Scientist: The target is a DUF6876 family protein from Bacteroidota, possibly just one domain of it: METTLSPQEIRENLAQFHGTENFYKHPLCNVIWTDGAQYVIDSCNAHWLVSDVSIQCDALKDKSEFIKVQLSCENEKGTLEYTNGNGKLLHVHEYRYTDFPLDVIAFYYTNGTLLLPSEY

The starting design is a nanobody: QVQLVESGGGLVQPGGSLRLSCAASGSISDFFLVGWYRQAPGEQRESVASMIYYGLTNYADSVKGRFTISRDNAKNTVALQMNSLKPEDTAVYYCHAYRSSSRSDAEYWGQGTQVTVSS

Predicted starting complex, target first:
Amino acid sequence: METTLSPQEIRENLAQFHGTENFYKHPLCNVIWTDGAQYVIDSCNAHWLVSDVSIQCDALKDKSEFIKVQLSCENEKGTLEYTNGNGKLLHVHEYRYTDFPLDVIAFYYTNGTLLLPSEY
Amino acid sequence: QVQLVESGGGLVQPGGSLRLSCAASGSISDFFLVGWYRQAPGEQRESVASMIYYGLTNYADSVKGRFTISRDNAKNTVALQMNSLKPEDTAVYYCHAYRSSSRSDAEYWGQGTQVTVSS
Repeated sequence: METTLSPQEIRENLAQFHGTENFYKHPLCNVIWTDGAQYVIDSCNAHWLVSDVSIQCDALKDKSEFIKVQLSCENEKGTLEYTNGNGKLLHVHEYRYTDFPLDVIAFYYTNGTLLLPSEY
Repeated sequence: QVQLVESGGGLVQPGGSLRLSCAASGSISDFFLVGWYRQAPGEQRESVASMIYYGLTNYADSVKGRFTISRDNAKNTVALQMNSLKPEDTAVYYCHAYRSSSRSDAEYWGQGTQVTVSS
């Protein structure tokens, strides 16, 4: 996978999403996502991430009205943690290999919508 | 490349049962999500039942308690047991599977099987 922006440039751009003009619907579950989440797809070649997170959050929606999702990447491995916003762990998914370009990224899920924390 | 083929549809009276089966041409143990969708004439396709890779299931409210999704990894099949069928359940039912990795993803659909619930 290739990116045209550095991880630092991507993080700076992510911080600029404070709301959304568009919503994008997941084809397989009842989740929509924001312009910020779409930027992650485009800048990080990460439809797989946003799609996986959407499906998993939809599966967890009855356990918590709010879910924080954090991907942490180290040594080309990834750990995706789902918590209820108070730090209680709901689920963990591990990627044995990833070329995701950032060492950490987070999403919030609430009321069927996946968004960046900066958009909350 | 994976092909999904549904079977088990047909005509049944209200209150009856049907079991749908979906055979995959490859291993289904690799799929992040498998499921069943349906579409009635003039309506949008809707999710009926799904199962995520570790076994957690989700059902549409209209079918909870009546339908059960299951999978058999050894036979590469996904099934939908439909009990207490109602005329509202009349639709074409589609098998669906979603594969994901940390680099790419893909979805696969069957061609559908007709279920008709009528007296």

How does it sit?

Colleague: The structures are predicted, and every binding change reflects how a mutant's computed interface is rated, not a measurement. Numbering runs sequentially along each chain, with no antibody scheme. The binder's CDR1 and CDR2 lie against the target's helical stretch around Asp52, Ile55, Gln56 and Ala59, with CDR2 also reaching strand residues His91 and His93. CDR3 runs past the target's His47 and Trp48 to the loop at Tyr97, and joins framework residues around the target's Leu28.

Scientist: Taking this as our working design, would a mutant with glutamine in place of Tyr98 outcompete it?

Colleague: No, it is predicted to lose badly. In CDR3, Tyr98 packs against the target's Leu28 and Ile55 and hydrogen bonds to its Ser51. The mutant has no reliable placement on the target. Glutamine can hydrogen bond too, but probably cannot replace a broad ring between hydrophobic side chains.

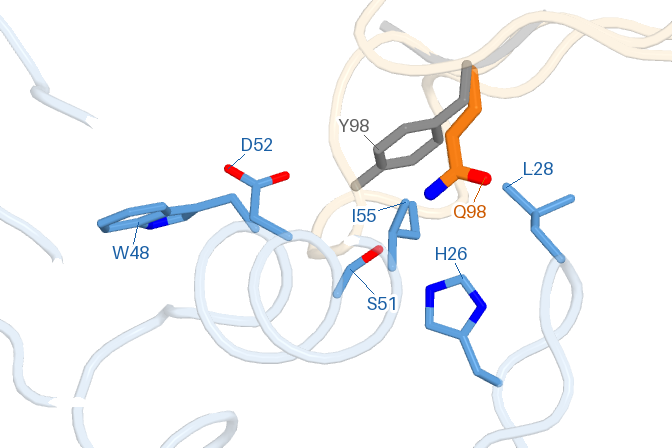
Glutamine in place of Tyr98, overlaid on the earlier pose near target Leu28, Ser51 and Ile55, with the old side chain gray, the new one orange and target residues blue. In every panel, a dashed line is a polar contact in that particular model; only those that persist from model to model count as bonds in the text.

Scientist: Does isoleucine in place of Leu56 reduce the binder's hold?

Colleague: Yes, the predicted hold is greatly reduced. Leu56, in CDR2, rests on the target's Ala59, whereas the mutant finds no convincing pose. Isoleucine is equally large but branches nearer the backbone, so shape may be the problem.

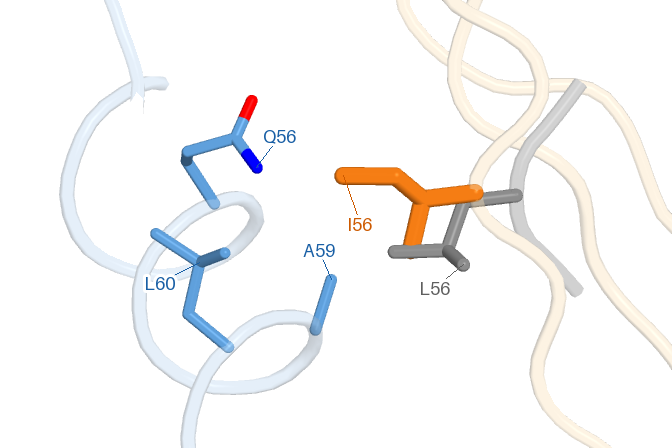
Isoleucine in place of Leu56, beside target Gln56, Ala59 and Leu60.

Scientist: With serine in place of Asp105, does the mutant bind more tightly than the working design?

Colleague: No, less tightly in the prediction. Asp105, in CDR3, hydrogen bonds to the target's His47 and packs against both it and Trp48. Serine only grazes that histidine, perhaps being too short to reach as the carboxylate does. Elsewhere, binder Phe32 gains packing on target His93, but binder Tyr37 loses its packing on target Leu28.

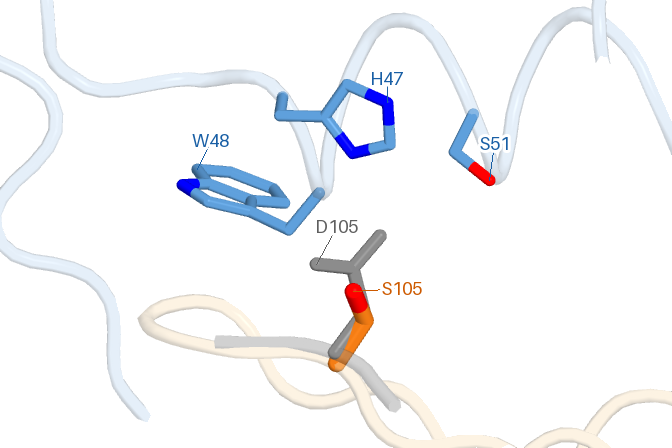
Serine in place of Asp105, near target His47, Trp48 and Ser51.

Scientist: Take serine in place of Leu33, arginine in place of Ser100 and lysine in place of Ser102. Better, worse or the same?

Colleague: Far worse, as computed. Leu33, in CDR1, packs on the target's Ile55. In CDR3, Ser100 hydrogen bonds to target Asp52, while Ser102 nestles against target Trp48, Tyr95 and Thr98, hydrogen bonding to Trp48 and the backbone of Tyr97. No dependable pose remains. Lost hydrophobic contact or crowding by the long side chains could be responsible, but these substitutions cannot be separated.

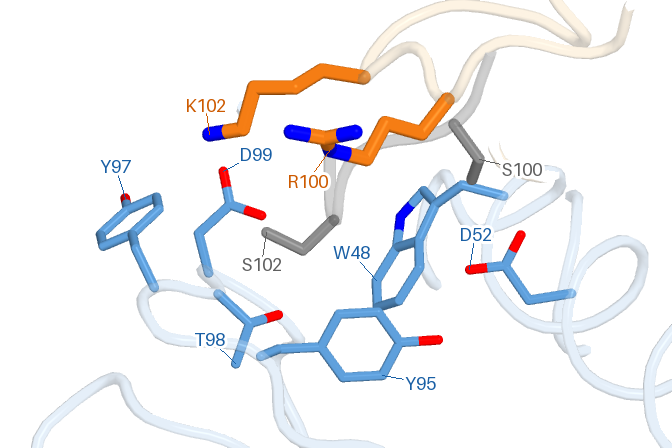
Arginine in place of Ser100 and lysine in place of Ser102, overlaid on the earlier pose near target Trp48, Asp52 and Tyr95.

Scientist: What is the verdict on asparagine in place of Phe32, valine in place of Tyr53 and alanine in place of Ser101?

Colleague: Much looser predicted binding. Phe32, in CDR1, packs on the target's Asp52 and Ile55. Tyr53, in CDR2, packs against and hydrogen bonds to target His93, while CDR3's Ser101 merely brushes target Trp48. The mutant's position is uncertain. Removing the aromatic rings is a plausible cause, though no single substitution can be blamed.

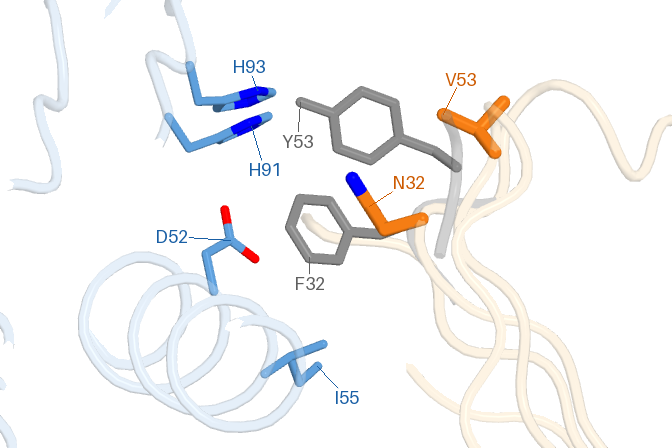
Asparagine in place of Phe32 and valine in place of Tyr53, overlaid on the earlier pose near target Asp52, Ile55 and His93.

Scientist: Does the binder attach better with alanine in place of Tyr98, proline in place of Ser102 and asparagine in place of Arg103?

Colleague: No, it is expected to attach far less well, with no settled pose. Within CDR3, alanine removes the ring spanning target Leu28 and Ile55, proline constrains the backbone beside target Trp48, and asparagine shortens a side chain that lies on target Tyr97. Any of these could contribute.

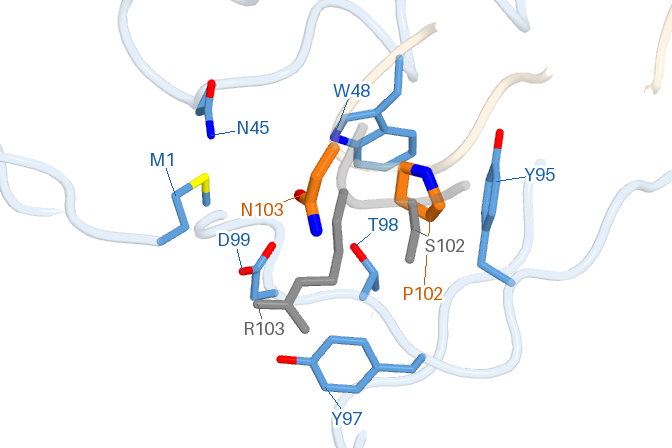
Proline in place of Ser102 and asparagine in place of Arg103, overlaid on the earlier pose near target Trp48, Tyr95 and Tyr97.

Scientist: Would tryptophan in place of Arg103, alone, outcompete the working design?

Colleague: No, it would be expected to lose heavily. Arginine packs along the target's Tyr97, but the tryptophan mutant cannot be placed with confidence. A large, rigid ring may be hard to accommodate where a flexible chain fits.

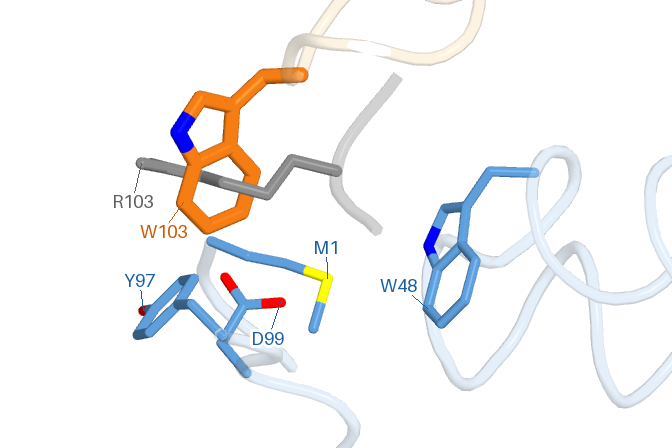
Tryptophan in place of Arg103, overlaid on the earlier pose near target Trp48, Tyr97 and Asp99.

Scientist: Does valine in place of Leu56 weaken the hold?

Colleague: Yes, the modelled hold is much weaker. Leucine's contact with target Ala59 again gives way to an uncertain pose. Valine and isoleucine both branch beside the backbone, which suggests this CDR2 position prefers leucine's shape, and hydrophobicity alone is insufficient.

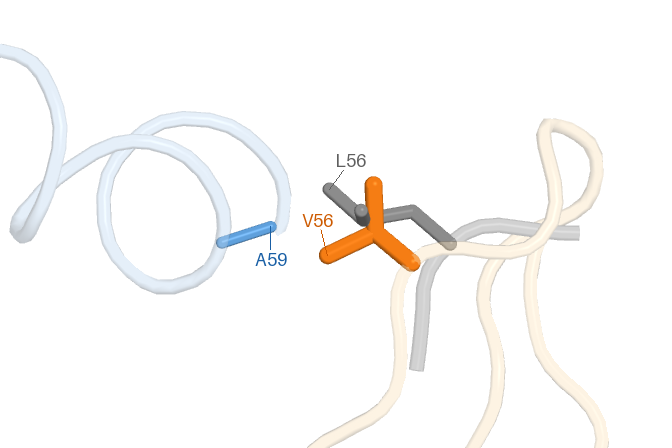
Valine in place of Leu56, beside target Ala59.

Scientist: Does aspartate in place of Tyr54 give tighter binding?

Colleague: Yes, it is predicted to be tighter, and this becomes the working design. In CDR2, the tyrosine packs on the target's Gln56 and His91 and hydrogen bonds to Gln56. Aspartate keeps that bond and the His91 contact, although both it and binder Ile52 stop packing on Gln56. A compact carboxylate may suit these polar neighbours, but the contacts alone do not explain the gain.

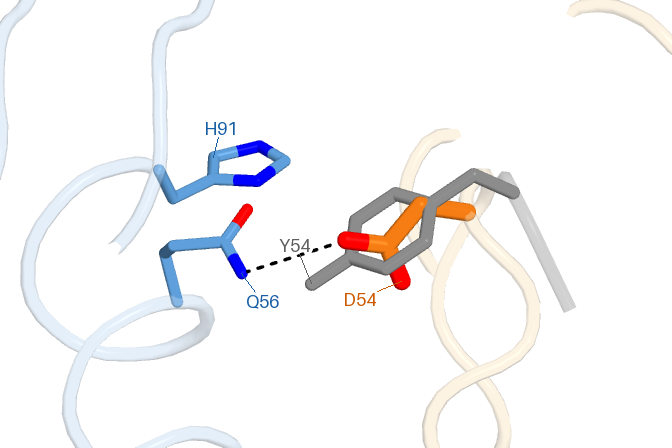
Aspartate in place of Tyr54, beside target Gln56 and His91.

Scientist: Is methionine in place of Ser100 better, worse or the same as this new working design?

Colleague: Far worse, by prediction. Serine hydrogen bonds to the target's Asp52, and the mutant has no trustworthy pose. Methionine lacks the hydroxyl and adds bulk. Together with the earlier arginine mutant, this suggests a site for a small polar residue.

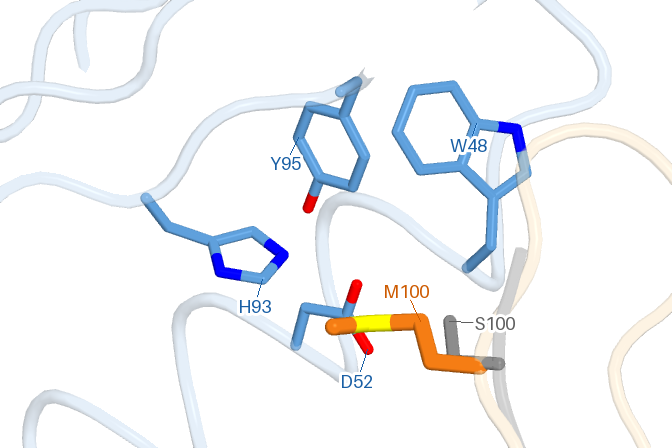
Methionine in place of Ser100, overlaid on the earlier pose near target Trp48, Asp52 and Tyr95.

Scientist: And methionine in place of Ser102: tighter, looser or the same?

Colleague: Much looser, as modelled. Serine sits close against the target's Trp48, Tyr95 and Thr98 and bonds to its Tyr97 backbone. With methionine no clear pose emerges, possibly because this part of CDR3 has little room for a long side chain.

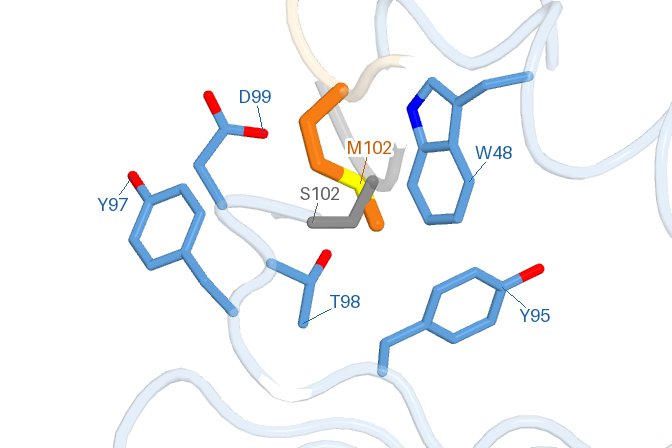
Methionine in place of Ser102, near target Trp48, Tyr95, Tyr97 and Thr98.

Scientist: Does the binder attach better with glycine in place of Ser102?

Colleague: Yes, it is predicted to attach far better, so glycine joins Asp54 in the working design. Serine's contacts give way to hydrogen bonds from the glycine backbone to the target's Thr98 and the backbone of its Asp99. Having no side chain probably lets CDR3 settle against that loop. Binder Phe32 also gains packing on target His93, and binder Ile52 on target Ile55 and Gln56. Hydrogen bonds from binder Tyr37 to the target's Leu28 backbone and from binder Asn58 to target Asp58 are lost.

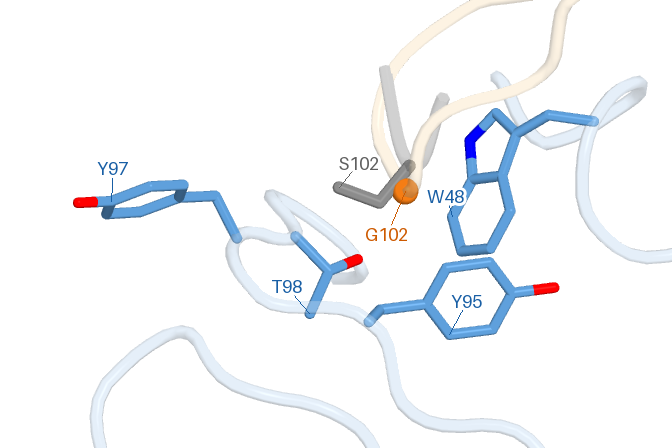
Glycine in place of Ser102, near target Trp48, Tyr95, Tyr97 and Thr98.

Scientist: Would tyrosine in place of Arg103, isoleucine in place of Ser104 and proline in place of Asp105 outcompete that design?

Colleague: No, this CDR3 mutant is predicted to lose by a wide margin. Arg103 now packs on the target's Thr98 and Asp99, whereas tyrosine lies on its Tyr97. Ser104 skims target Trp48, and isoleucine makes no lasting contact. Proline keeps the Trp48 packing but forfeits the hydrogen bond to target His47. Binder Tyr98 gains a bond to target Asp52, yet binder Leu33 loses packing on target Leu28, and binder Ile52 on target Ile55 and Gln56. The missing His47 bond echoes the serine mutant, but may not be the whole cause.

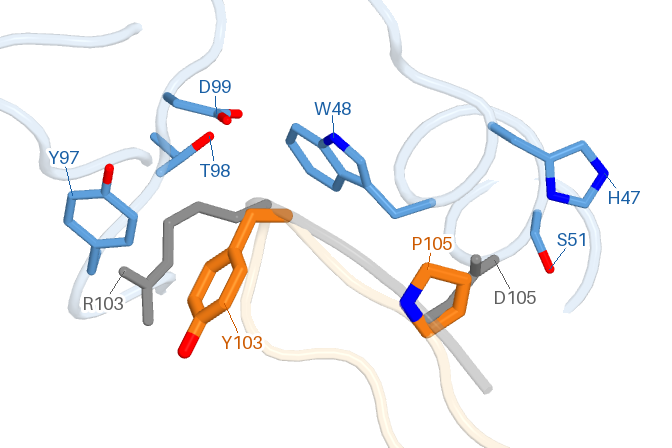
Tyrosine in place of Arg103 and proline in place of Asp105, near target His47, Trp48, Tyr97 and Asp99.

Scientist: Is the hold reduced by proline in place of Tyr98, lysine in place of Ser100 and isoleucine in place of Gly102?

Colleague: Yes, the computed hold drops sharply, and no credible pose is left. These substitutions remove the ring against target Leu28 and Ile55 and the hydroxyl bonded to target Asp52, and add bulk beside target Thr98 and Asp99. Each resembles an earlier unfavorable substitution, though their shares are unknown.

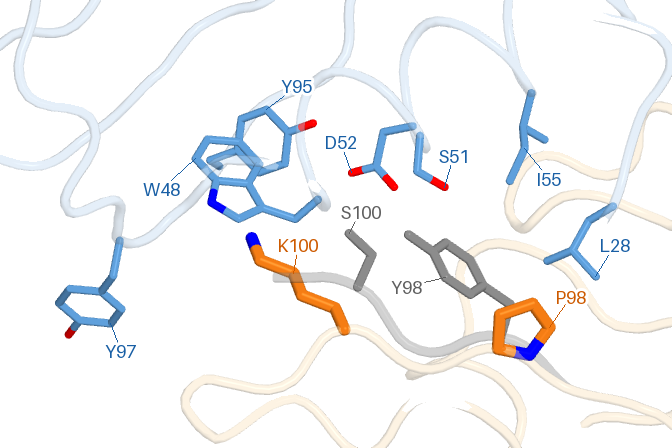
Proline in place of Tyr98 and lysine in place of Ser100, overlaid on the earlier pose near target Leu28, Asp52 and Ile55.

Scientist: Does isoleucine in place of Leu33 bind more tightly?

Colleague: No, less tightly, according to the prediction. In the working design, this CDR1 leucine spans the target's Leu28 and Ile55, but isoleucine hardly reaches Leu28. Binder Ile52 also loses packing on target Ile55, Gln56 and Ala59, although binder Asp105 gains some on target His47. Branching near the backbone may disturb this hydrophobic cluster.

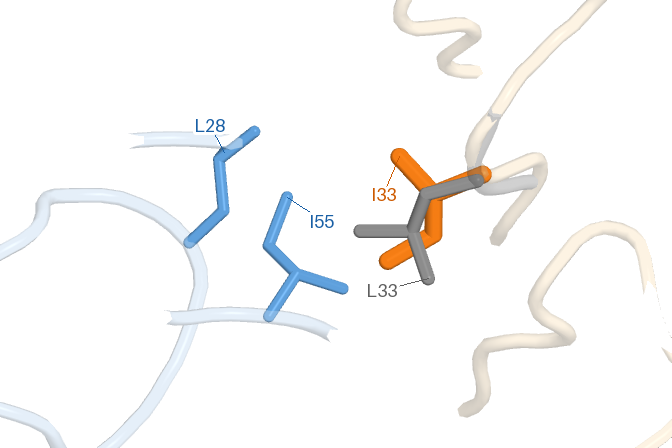
Isoleucine in place of Leu33, near target Leu28 and Ile55.

Scientist: Consider methionine in place of Leu33, leucine in place of Ile52 and isoleucine in place of Asn58. Better, worse or the same?

Colleague: Better, as predicted, and all three enter the working design. Met33 retains the packing on target Leu28 and Ile55, and CDR2's Leu52 retains that on target Ile55, Gln56 and Ala59. Also in CDR2, Asn58 only skirts the target's Asp58, Ala59 and Lys61, whereas isoleucine packs on Asp58 and Ala59. Binder Tyr37 regains its packing and backbone bond with target Leu28, and binder Leu56 reaches target Leu60. Fuller hydrophobic coverage of the helix may explain the gain, but credit belongs to the set.

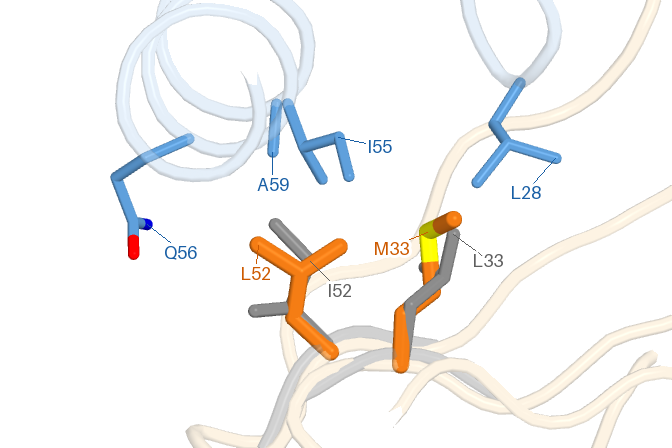
Methionine in place of Leu33 and leucine in place of Ile52, near target Leu28, Ile55, Gln56 and Ala59.

Scientist: What is the verdict on isoleucine in place of Arg103?

Colleague: About the same predicted binding, so arginine stays. It packs on the target's Thr98 and Asp99, while isoleucine packs on Tyr97 and Asp99. The positive charge therefore seems dispensable in this design.

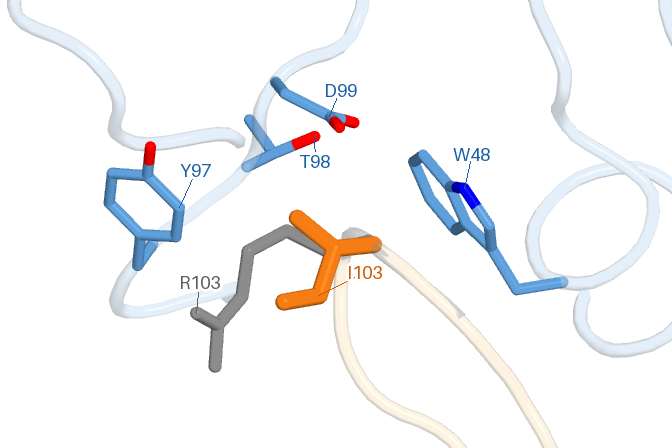
Isoleucine in place of Arg103, near target Tyr97, Thr98 and Asp99.

Scientist: Which design comes out best overall?

Colleague: The one carrying Met33, Leu52, Asp54, Ile58 and Gly102. Its modelled interface is confident, and it is predicted to bind far better than the start: QVQLVESGGGLVQPGGSLRLSCAASGSISDFFMVGWYRQAPGEQRESVASMLYDGLTIYADSVKGRFTISRDNAKNTVALQMNSLKPEDTAVYYCHAYRSSGRSDAEYWGQGTQVTVSS

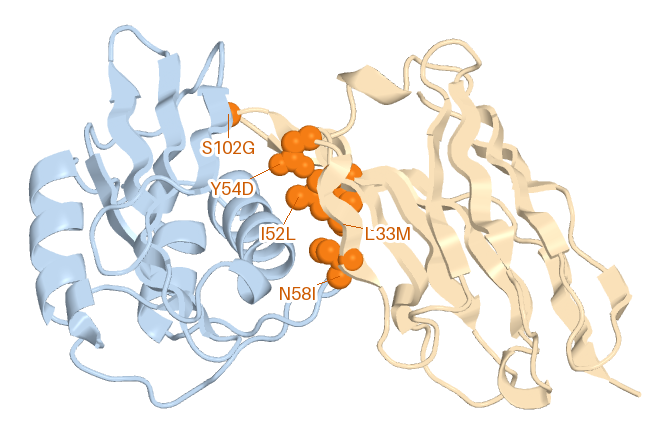
The whole final complex, with the target pale blue, the binder pale orange and side chains that differ from the start as orange spheres.

Scientist: So what does this target want from a binder?

Colleague: The predictions favor hydrophobic cover over the target's Leu28, Ile55 and Ala59, supplied by binder Tyr98, Met33, Leu52, Leu56 and Ile58, with Phe32 and Tyr37 alongside. Polar partners border it: binder Tyr53 and Asp54 for the target's Gln56, His91 and His93 patch, binder Ser100 for target Asp52, and binder Asp105 for target His47. Glycine at binder position 102 lets the backbone bond to the target's Thr98 and Asp99, while position 103 accepts arginine or isoleucine.

They disfavor replacing the binder's Tyr98 ring, shortening its Asp105, putting long side chains at 100 or 102, and branching next to the backbone at 33 or 56. Large rings at 103 also look unfavorable, though only tryptophan is assessed alone.